# Mutating an antibody Fv against a ribonuclease P protein

The target was the ribonuclease P protein component from Candidatus Bipolaricaulota.

Target sequence (residues carry no prefix): MMNMSPTLGRDHRLRRRRDIAPVFQRGQRLEAPLFSFRILRKEEPTPRLLVVAGRRLGGAVTRNRVKRAVREGFRLHKEAFAYLDTVVIPRKEATRLRPGDLSERLVEEFREVSDGQRNPPHERGLPTEEG

Starting Fv (heavy chain H: and light chain L:, each numbered sequentially): VH: EVQLVQSGAEVKKPGESLKISCKGSGYDVTKRFLGWVRQMPGKGLEWMGDIFLKNSFIYYSEKFKVQVTISADKSISTAYLQWSSLKASDTAMYYCARKSNNAGSGFDYWGQGTLVTVSS VL: DIVMTQTPLSLSVTPGQPASISCRSSQSVELEYGFKYLHWYLQKPGQSPQLLIYEGSNRNEGVPDRFSGSGSGTDFTLKISRVEAEDVGVYYCMQMFDSEKTFGQGTKVEIK

Predicted structure:
Amino acid sequence: MMNMSPTLGRDHRLRRRRDIAPVFQRGQRLEAPLFSFRILRKEEPTPRLLVVAGRRLGGAVTRNRVKRAVREGFRLHKEAFAYLDTVVIPRKEATRLRPGDLSERLVEEFREVSDGQRNPPHERGLPTEEG
Amino acid sequence: EVQLVQSGAEVKKPGESLKISCKGSGYDVTKRFLGWVRQMPGKGLEWMGDIFLKNSFIYYSEKFKVQVTISADKSISTAYLQWSSLKASDTAMYYCARKSNNAGSGFDYWGQGTLVTVSS
Amino acid sequence: DIVMTQTPLSLSVTPGQPASISCRSSQSVELEYGFKYLHWYLQKPGQSPQLLIYEGSNRNEGVPDRFSGSGSGTDFTLKISRVEAEDVGVYYCMQMFDSEKTFGQGTKVEIK
Repeated sequence: MMNMSPTLGRDHRLRRRRDIAPVFQRGQRLEAPLFSFRILRKEEPTPRLLVVAGRRLGGAVTRNRVKRAVREGFRLHKEAFAYLDTVVIPRKEATRLRPGDLSERLVEEFREVSDGQRNPPHERGLPTEEG
Repeated sequence: EVQLVQSGAEVKKPGESLKISCKGSGYDVTKRFLGWVRQMPGKGLEWMGDIFLKNSFIYYSEKFKVQVTISADKSISTAYLQWSSLKASDTAMYYCARKSNNAGSGFDYWGQGTLVTVSS
Repeated sequence: DIVMTQTPLSLSVTPGQPASISCRSSQSVELEYGFKYLHWYLQKPGQSPQLLIYEGSNRNEGVPDRFSGSGSGTDFTLKISRVEAEDVGVYYCMQMFDSEKTFGQGTKVEIK
């Protein structure tokens, strides 16, 4: 059976409050040029995603366009998000990219800021030297 | 320890150019935003802009985007704030500050400030 | 721009007494799931600002527990349960919800 759907399947969505709340409360915060991320490491390999596209991004059409582009980037590069529950918070400036560029930029920025992310030695101390 | 060290005080005349600096240490400076904040004498704080040093991506305040240039040299962990032609109204204290990953994107470390005085 | 309005602008407090500072934004600075883009800073006389409270209610590392933040949406409060001499300075709220980050006008706290 061929899966032709471009949409993100239910197994890859953060939907329940009990799953979302820990990511905001205990997740590692990562700041990048067009996105802010919250990530929480877990034992299951299947990545889950929530896109938080607030009204600061613009009207519903703009917000849905950005959400779709982020979900597409995630779907095409799930290996980059493996073992994580990830919340993606696009910045207003992300609305200026075409969807394909935004999808690529999402993955590039995520890899850059998460690549060196391990459990840090001190949550409130000096950052580690990870490139 | 995390430190942001700014260049020294400046006394300039209107029309002169100026470039002040903020050097970060004690963390990977390339993975963080640095912001610039102005404080005019006896006044409150004004955000001017932020820069992500790894790729020099910049947010400018609309008020300041045509008045100043923000830049960085990531090889020496340094951000810059630059005027091509100073005005007397540019007299102020200028702070750099680091955006936190652990403190909700708030500015968790601040430089000591650079006093810029522009007078005839 | 989101306008941040602090009240009072000046506050004179007897040592050991509580203080309360209000910060109101012209539009909500709260994102879904209770995430608040509202921070509090203290600038002591002759010093750089320092972060006190982030995301509305979280104390920054090293900040004494006599400082607490509360509020949501457009209305936020900073409280000092017992003011000490070292708490003198100007307190600023700041929103980072919008691309144009803005501070409140500041509240000067003095000991009388």

Every structure and binding effect described here was predicted by computation, not measured.

## 1. H:F52I

H:F52, in CDR-H2, rested against target P33 and was replaced by isoleucine. Predicted binding was reduced, and the starting design remained the incumbent. The variant could not be placed reliably on the target, so its contacts gave no explanation. Aromatic rings often stack well on proline, and that pairing may have been missed.

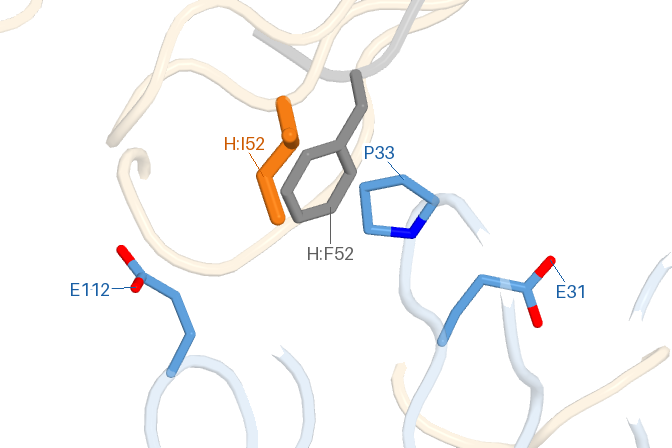
H:F52I, with the old side chain in gray, the new one in orange, and target E31, P33 and E112 in blue. Dashes in these pictures mark polar contacts in a single prediction; only those that persist from model to model count as bonds in the text.

## 2. L:M96S

Serine replaced L:M96, a CDR-L3 residue without a persistent target contact. The modelled interface improved greatly, and this variant became the incumbent.

The serine only grazed target R56, but the Fv shifted on the target, losing the hydrogen bond from H:S105 to E31 and the contact of L:L31 with I89. Removing the bulky methionine may have allowed a better overall fit, although the individual contacts did not account for the gain.

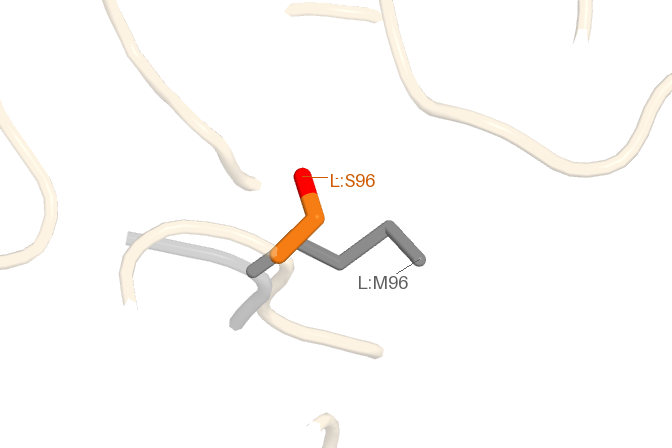
L:M96S, with no target residue near enough to be shown.

## 3. H:K99G and L:E100V

H:K99, in CDR-H3, lay against target E31 and close to the positively charged R91. It became glycine, while L:E100, which had no lasting target contact from CDR-L3, became valine. The pair was predicted to stabilize the complex, and both mutations were kept.

Neither new residue engaged the target consistently, though L:F35 gained a contact with R29. Relief of repulsion between the lysine and R91 was a plausible cause, but neither mutation was tested alone.

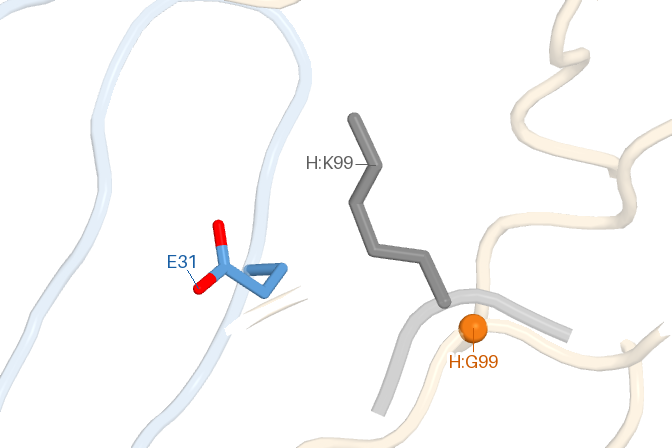
H:K99G beside target E31.

## 4. H:N55S

In CDR-H2, H:N55 made only glancing contact with target P33 and was changed to serine. Predicted binding improved, and the mutation was carried forward. The serine touched P33 just as lightly, so the contacts left the improvement unexplained.

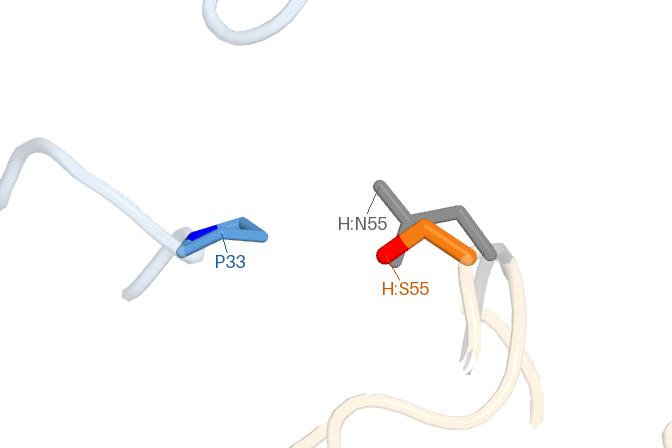
H:N55S and target P33.

## 5. H:S55Y

The same position, now a serine at the edge of target P33, was next given a tyrosine. Predicted binding was essentially unchanged, and the incumbent kept its serine. The ring settled against P33, and H:K31 gained a contact with E112. The site evidently had room for a large residue, but the added contact brought no clear benefit.

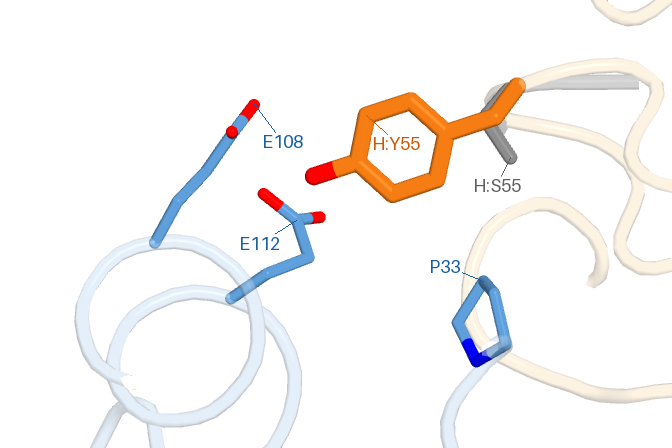
H:S55Y with target P33, E108 and E112.

## 6. H:F52W and H:G104R

Tryptophan replaced H:F52, which sat on target P33, and arginine replaced H:G104, which brushed R29 and E31 from CDR-H3. The modelled interface deteriorated sharply, and neither mutation was kept.

The tryptophan contacted A32, P33 and V113. The arginine lay against E31 and hydrogen-bonded to S36, but brought its charge close to R56 and R91. Repulsion may have outweighed the new contacts, although the larger ring or the loss of glycine's flexibility could also have contributed.

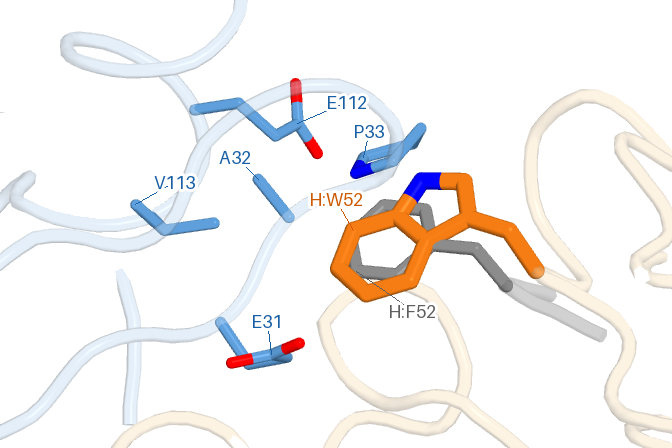
H:F52W among target E31, A32, P33, E112 and V113.

## 7. L:D98Y

L:D98, in CDR-L3, lay alongside target R56 and was mutated to tyrosine. The predicted effect was negative, so the aspartate stayed. Tyrosine also lay against R56, which suggested that contact alone was not enough: a negative charge probably suited the neighborhood of this arginine better than a bulky neutral ring.

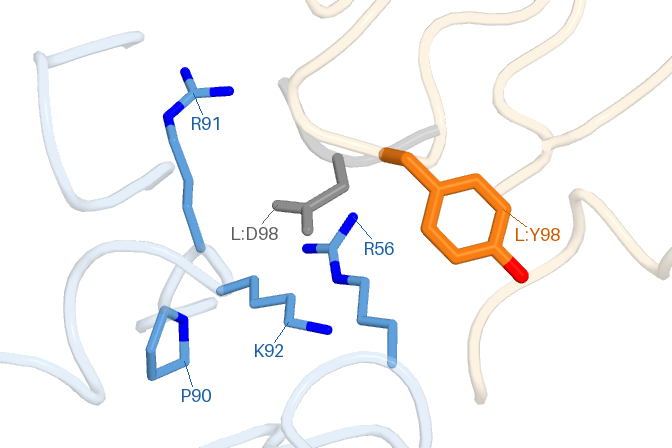
L:D98Y near target R56, P90, R91 and K92.

## 8. L:F35I

The CDR-L1 residue L:F35, which contacted target F24 and R38, was exchanged for isoleucine. The mutation was predicted to stabilize the complex and joined the incumbent.

Isoleucine retained the contact with F24 but not R38, and L:L31 lost a contact with I89 that had reappeared in the incumbent. A smaller hydrophobic side chain may have fitted more easily beside F24, though no new contact explained the gain.

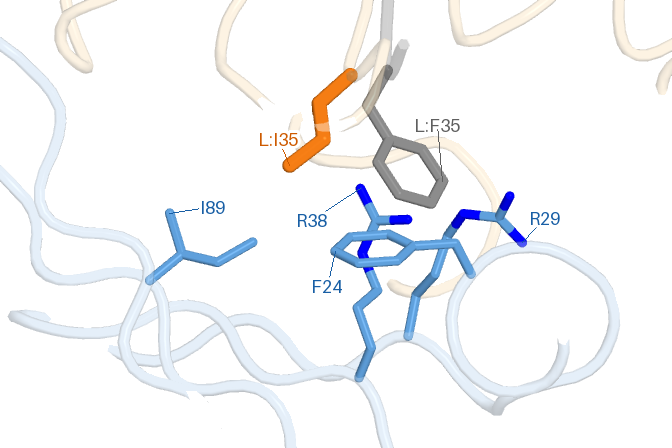
L:F35I with target F24, R29, R38 and I89.

## 9. L:Y37S

Serine was substituted for L:Y37, a CDR-L1 residue that only just reached target R56 and I89. The predicted effect was neutral, and the incumbent stood. Serine made no regular contact with the target, implying that the ring's marginal contacts had contributed little.

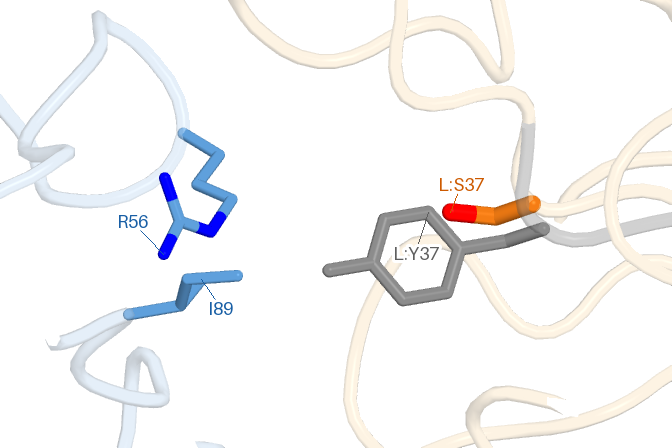
L:Y37S with target R56 and I89.

## 10. L:E32D

L:E32, which leaned on target V52 from CDR-L1, was shortened to aspartate. Predicted binding stayed about the same, and glutamate was retained. The aspartate scarcely reached V52, and L:E55 no longer lay against R29. Neither contact appeared decisive.

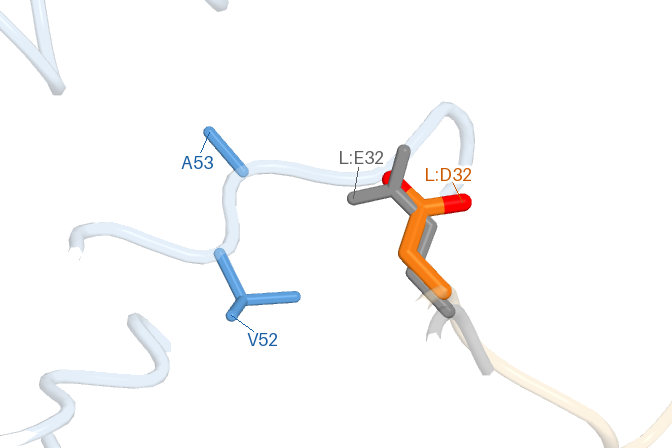
L:E32D beside target V52 and A53.

## 11. L:Y33I

L:Y33, also in CDR-L1, covered a hydrophobic patch formed by target I20, F24, L50 and V52. With isoleucine in its place, the modelled interface neither improved nor deteriorated appreciably, and the tyrosine stayed.

Isoleucine reached only F24 and V52, and L:E55 ceased to rest on R29. However, the backbone of H:N102 hydrogen-bonded to R29, while L:E32 met R55 and hydrogen-bonded to its backbone. These gains may have offset the smaller hydrophobic footprint.

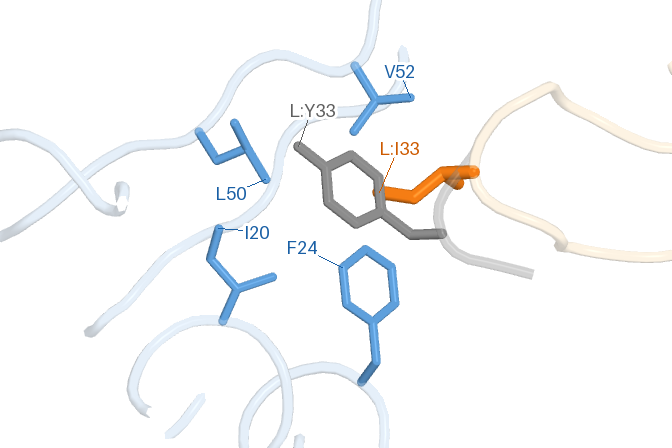
L:Y33I with target I20, F24, L50 and V52.

## 12. H:N101T and L:I35V

H:N101, in CDR-H3, contacted target R29 and L30 and hydrogen-bonded to the backbone of E31. It became threonine, while L:I35, resting on F24, became valine. Together they left predicted binding much as it was, and neither was adopted.

Valine still met F24, but threonine merely skimmed R29, and H:S105 lost the hydrogen bond to E31 that it had regained in the incumbent. A new salt bridge between L:D98 and R56 may have compensated.

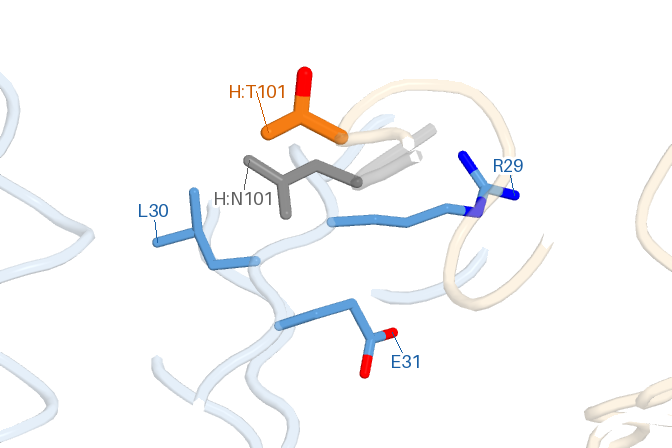
H:N101T alongside target R29, L30 and E31.

## 13. L:E55Q

L:E55, in CDR-L2, lay against target R29 and formed salt bridges with R29 and R38. Changing it to glutamine had no clear predicted effect, so the incumbent remained.

Glutamine hydrogen-bonded to R29, as did the backbone of H:N102, while H:F52 lost a contact with V113. Neutral hydrogen bonds apparently could stand in for the salt bridges, whose net value is often limited by the cost of stripping water from charged groups.

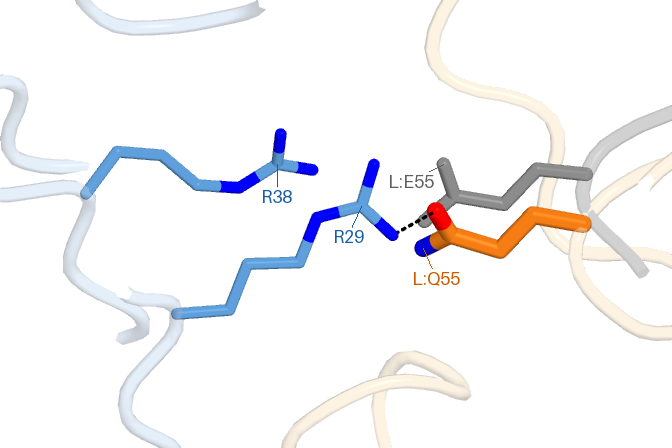
L:E55Q with target R29 and R38.

## 14. H:N102E and L:D98W

Glutamate replaced H:N102, which lightly touched target R29 from CDR-H3, and tryptophan replaced L:D98 beside R56. The combination was predicted to destabilize the complex and was dropped.

The glutamate still only grazed R29. Tryptophan spread over R56, L57 and K92, and the hydrogen bond from H:S105 to E31 disappeared. As with L:D98Y, trading the acid for a ring may have been costly, but a contribution from H:N102E could not be excluded.

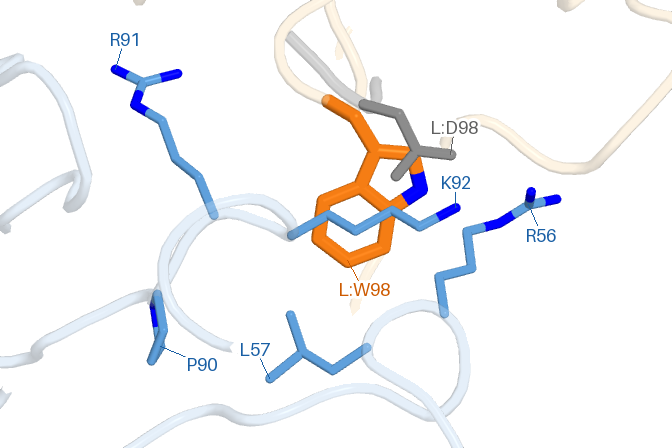
L:D98W among target R56, L57, P90, R91 and K92.

## 15. H:D28R

H:D28, a CDR-H1 residue with no consistent target partner, had its charge reversed by mutation to arginine. Predicted binding was effectively unchanged, and the aspartate was kept.

The arginine formed a salt bridge with target D115. H:F33 gained a contact with E31 and L:S99 a hydrogen bond to R91, but H:S105 lost its bond to E31. The gains and the loss may have roughly cancelled.

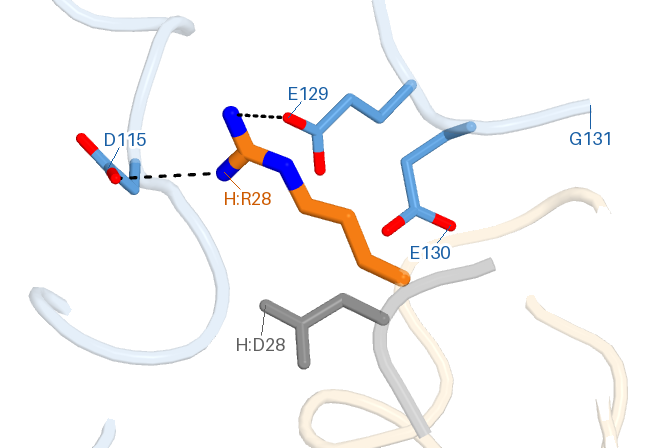
H:D28R with target D115, E129, E130 and G131.

## 16. H:S105T

H:S105, which hydrogen-bonded to target E31 from CDR-H3, was changed to threonine. The modelled interface was comparable to that of the incumbent, which was retained. Threonine rested against E31 without the hydrogen bond, suggesting that this bond was replaceable.

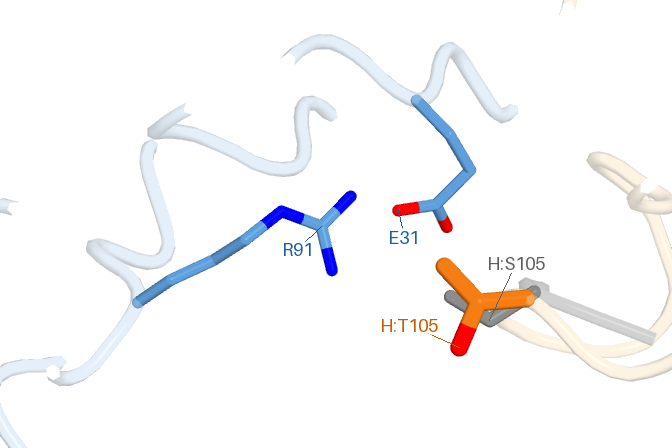
H:S105T near target E31 and R91.

## The resulting design and what the target favored

The best design was variant 8, which carried H:N55S, H:K99G, L:F35I, L:M96S and L:E100V. Its predicted binding was greatly improved over the start, and its interface was modelled with confidence.

Final Fv: VH: EVQLVQSGAEVKKPGESLKISCKGSGYDVTKRFLGWVRQMPGKGLEWMGDIFLKSSFIYYSEKFKVQVTISADKSISTAYLQWSSLKASDTAMYYCARGSNNAGSGFDYWGQGTLVTVSS VL: DIVMTQTPLSLSVTPGQPASISCRSSQSVELEYGIKYLHWYLQKPGQSPQLLIYEGSNRNEGVPDRFSGSGSGTDFTLKISRVEAEDVGVYYCMQSFDSVKTFGQGTKVEIK

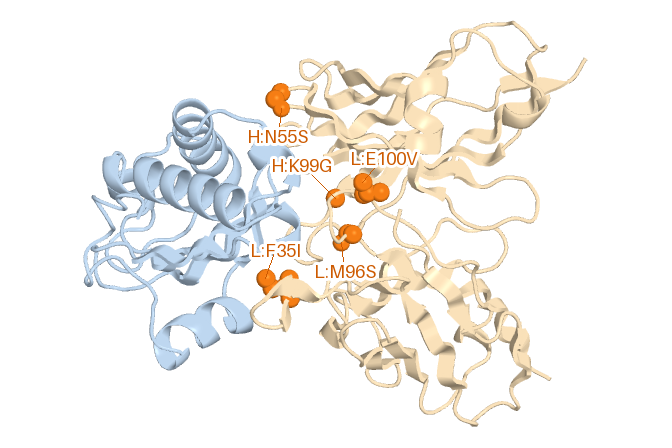
The final complex, with the target in pale blue, the Fv in pale orange and side chains that differ from the start as orange spheres.

In the heavy chain, the predictions favored an aromatic cluster around target P33, made of H:F33, H:F52, H:F57 and H:Y59. Only H:F52 was varied, and phenylalanine suited it better than isoleucine. H:Y59 and H:N101 hydrogen-bonded to the target backbone, and H:K54 formed a salt bridge with E112.

In the light chain, L:L31, L:Y33 and L:I35 covered the hydrophobic surface around F24 and V52. Isoleucine was preferred to phenylalanine at L:35, whereas L:33 accepted tyrosine or isoleucine. L:E55 paired with R29 and R38, though glutamine served about equally well. L:F97 and L:D98 met R56, with aspartate the preferred residue at L:98.

The predictions also favored small residues at positions with little direct contact: serine at L:96 above all, serine over asparagine at H:55 (where tyrosine also fitted), and glycine at H:99 together with valine at L:100. They argued against aromatic rings at L:98 and, on the less certain evidence of paired mutations, against positive charge in CDR-H3 near R56 and R91. Additional contacts alone did not reliably improve predicted binding.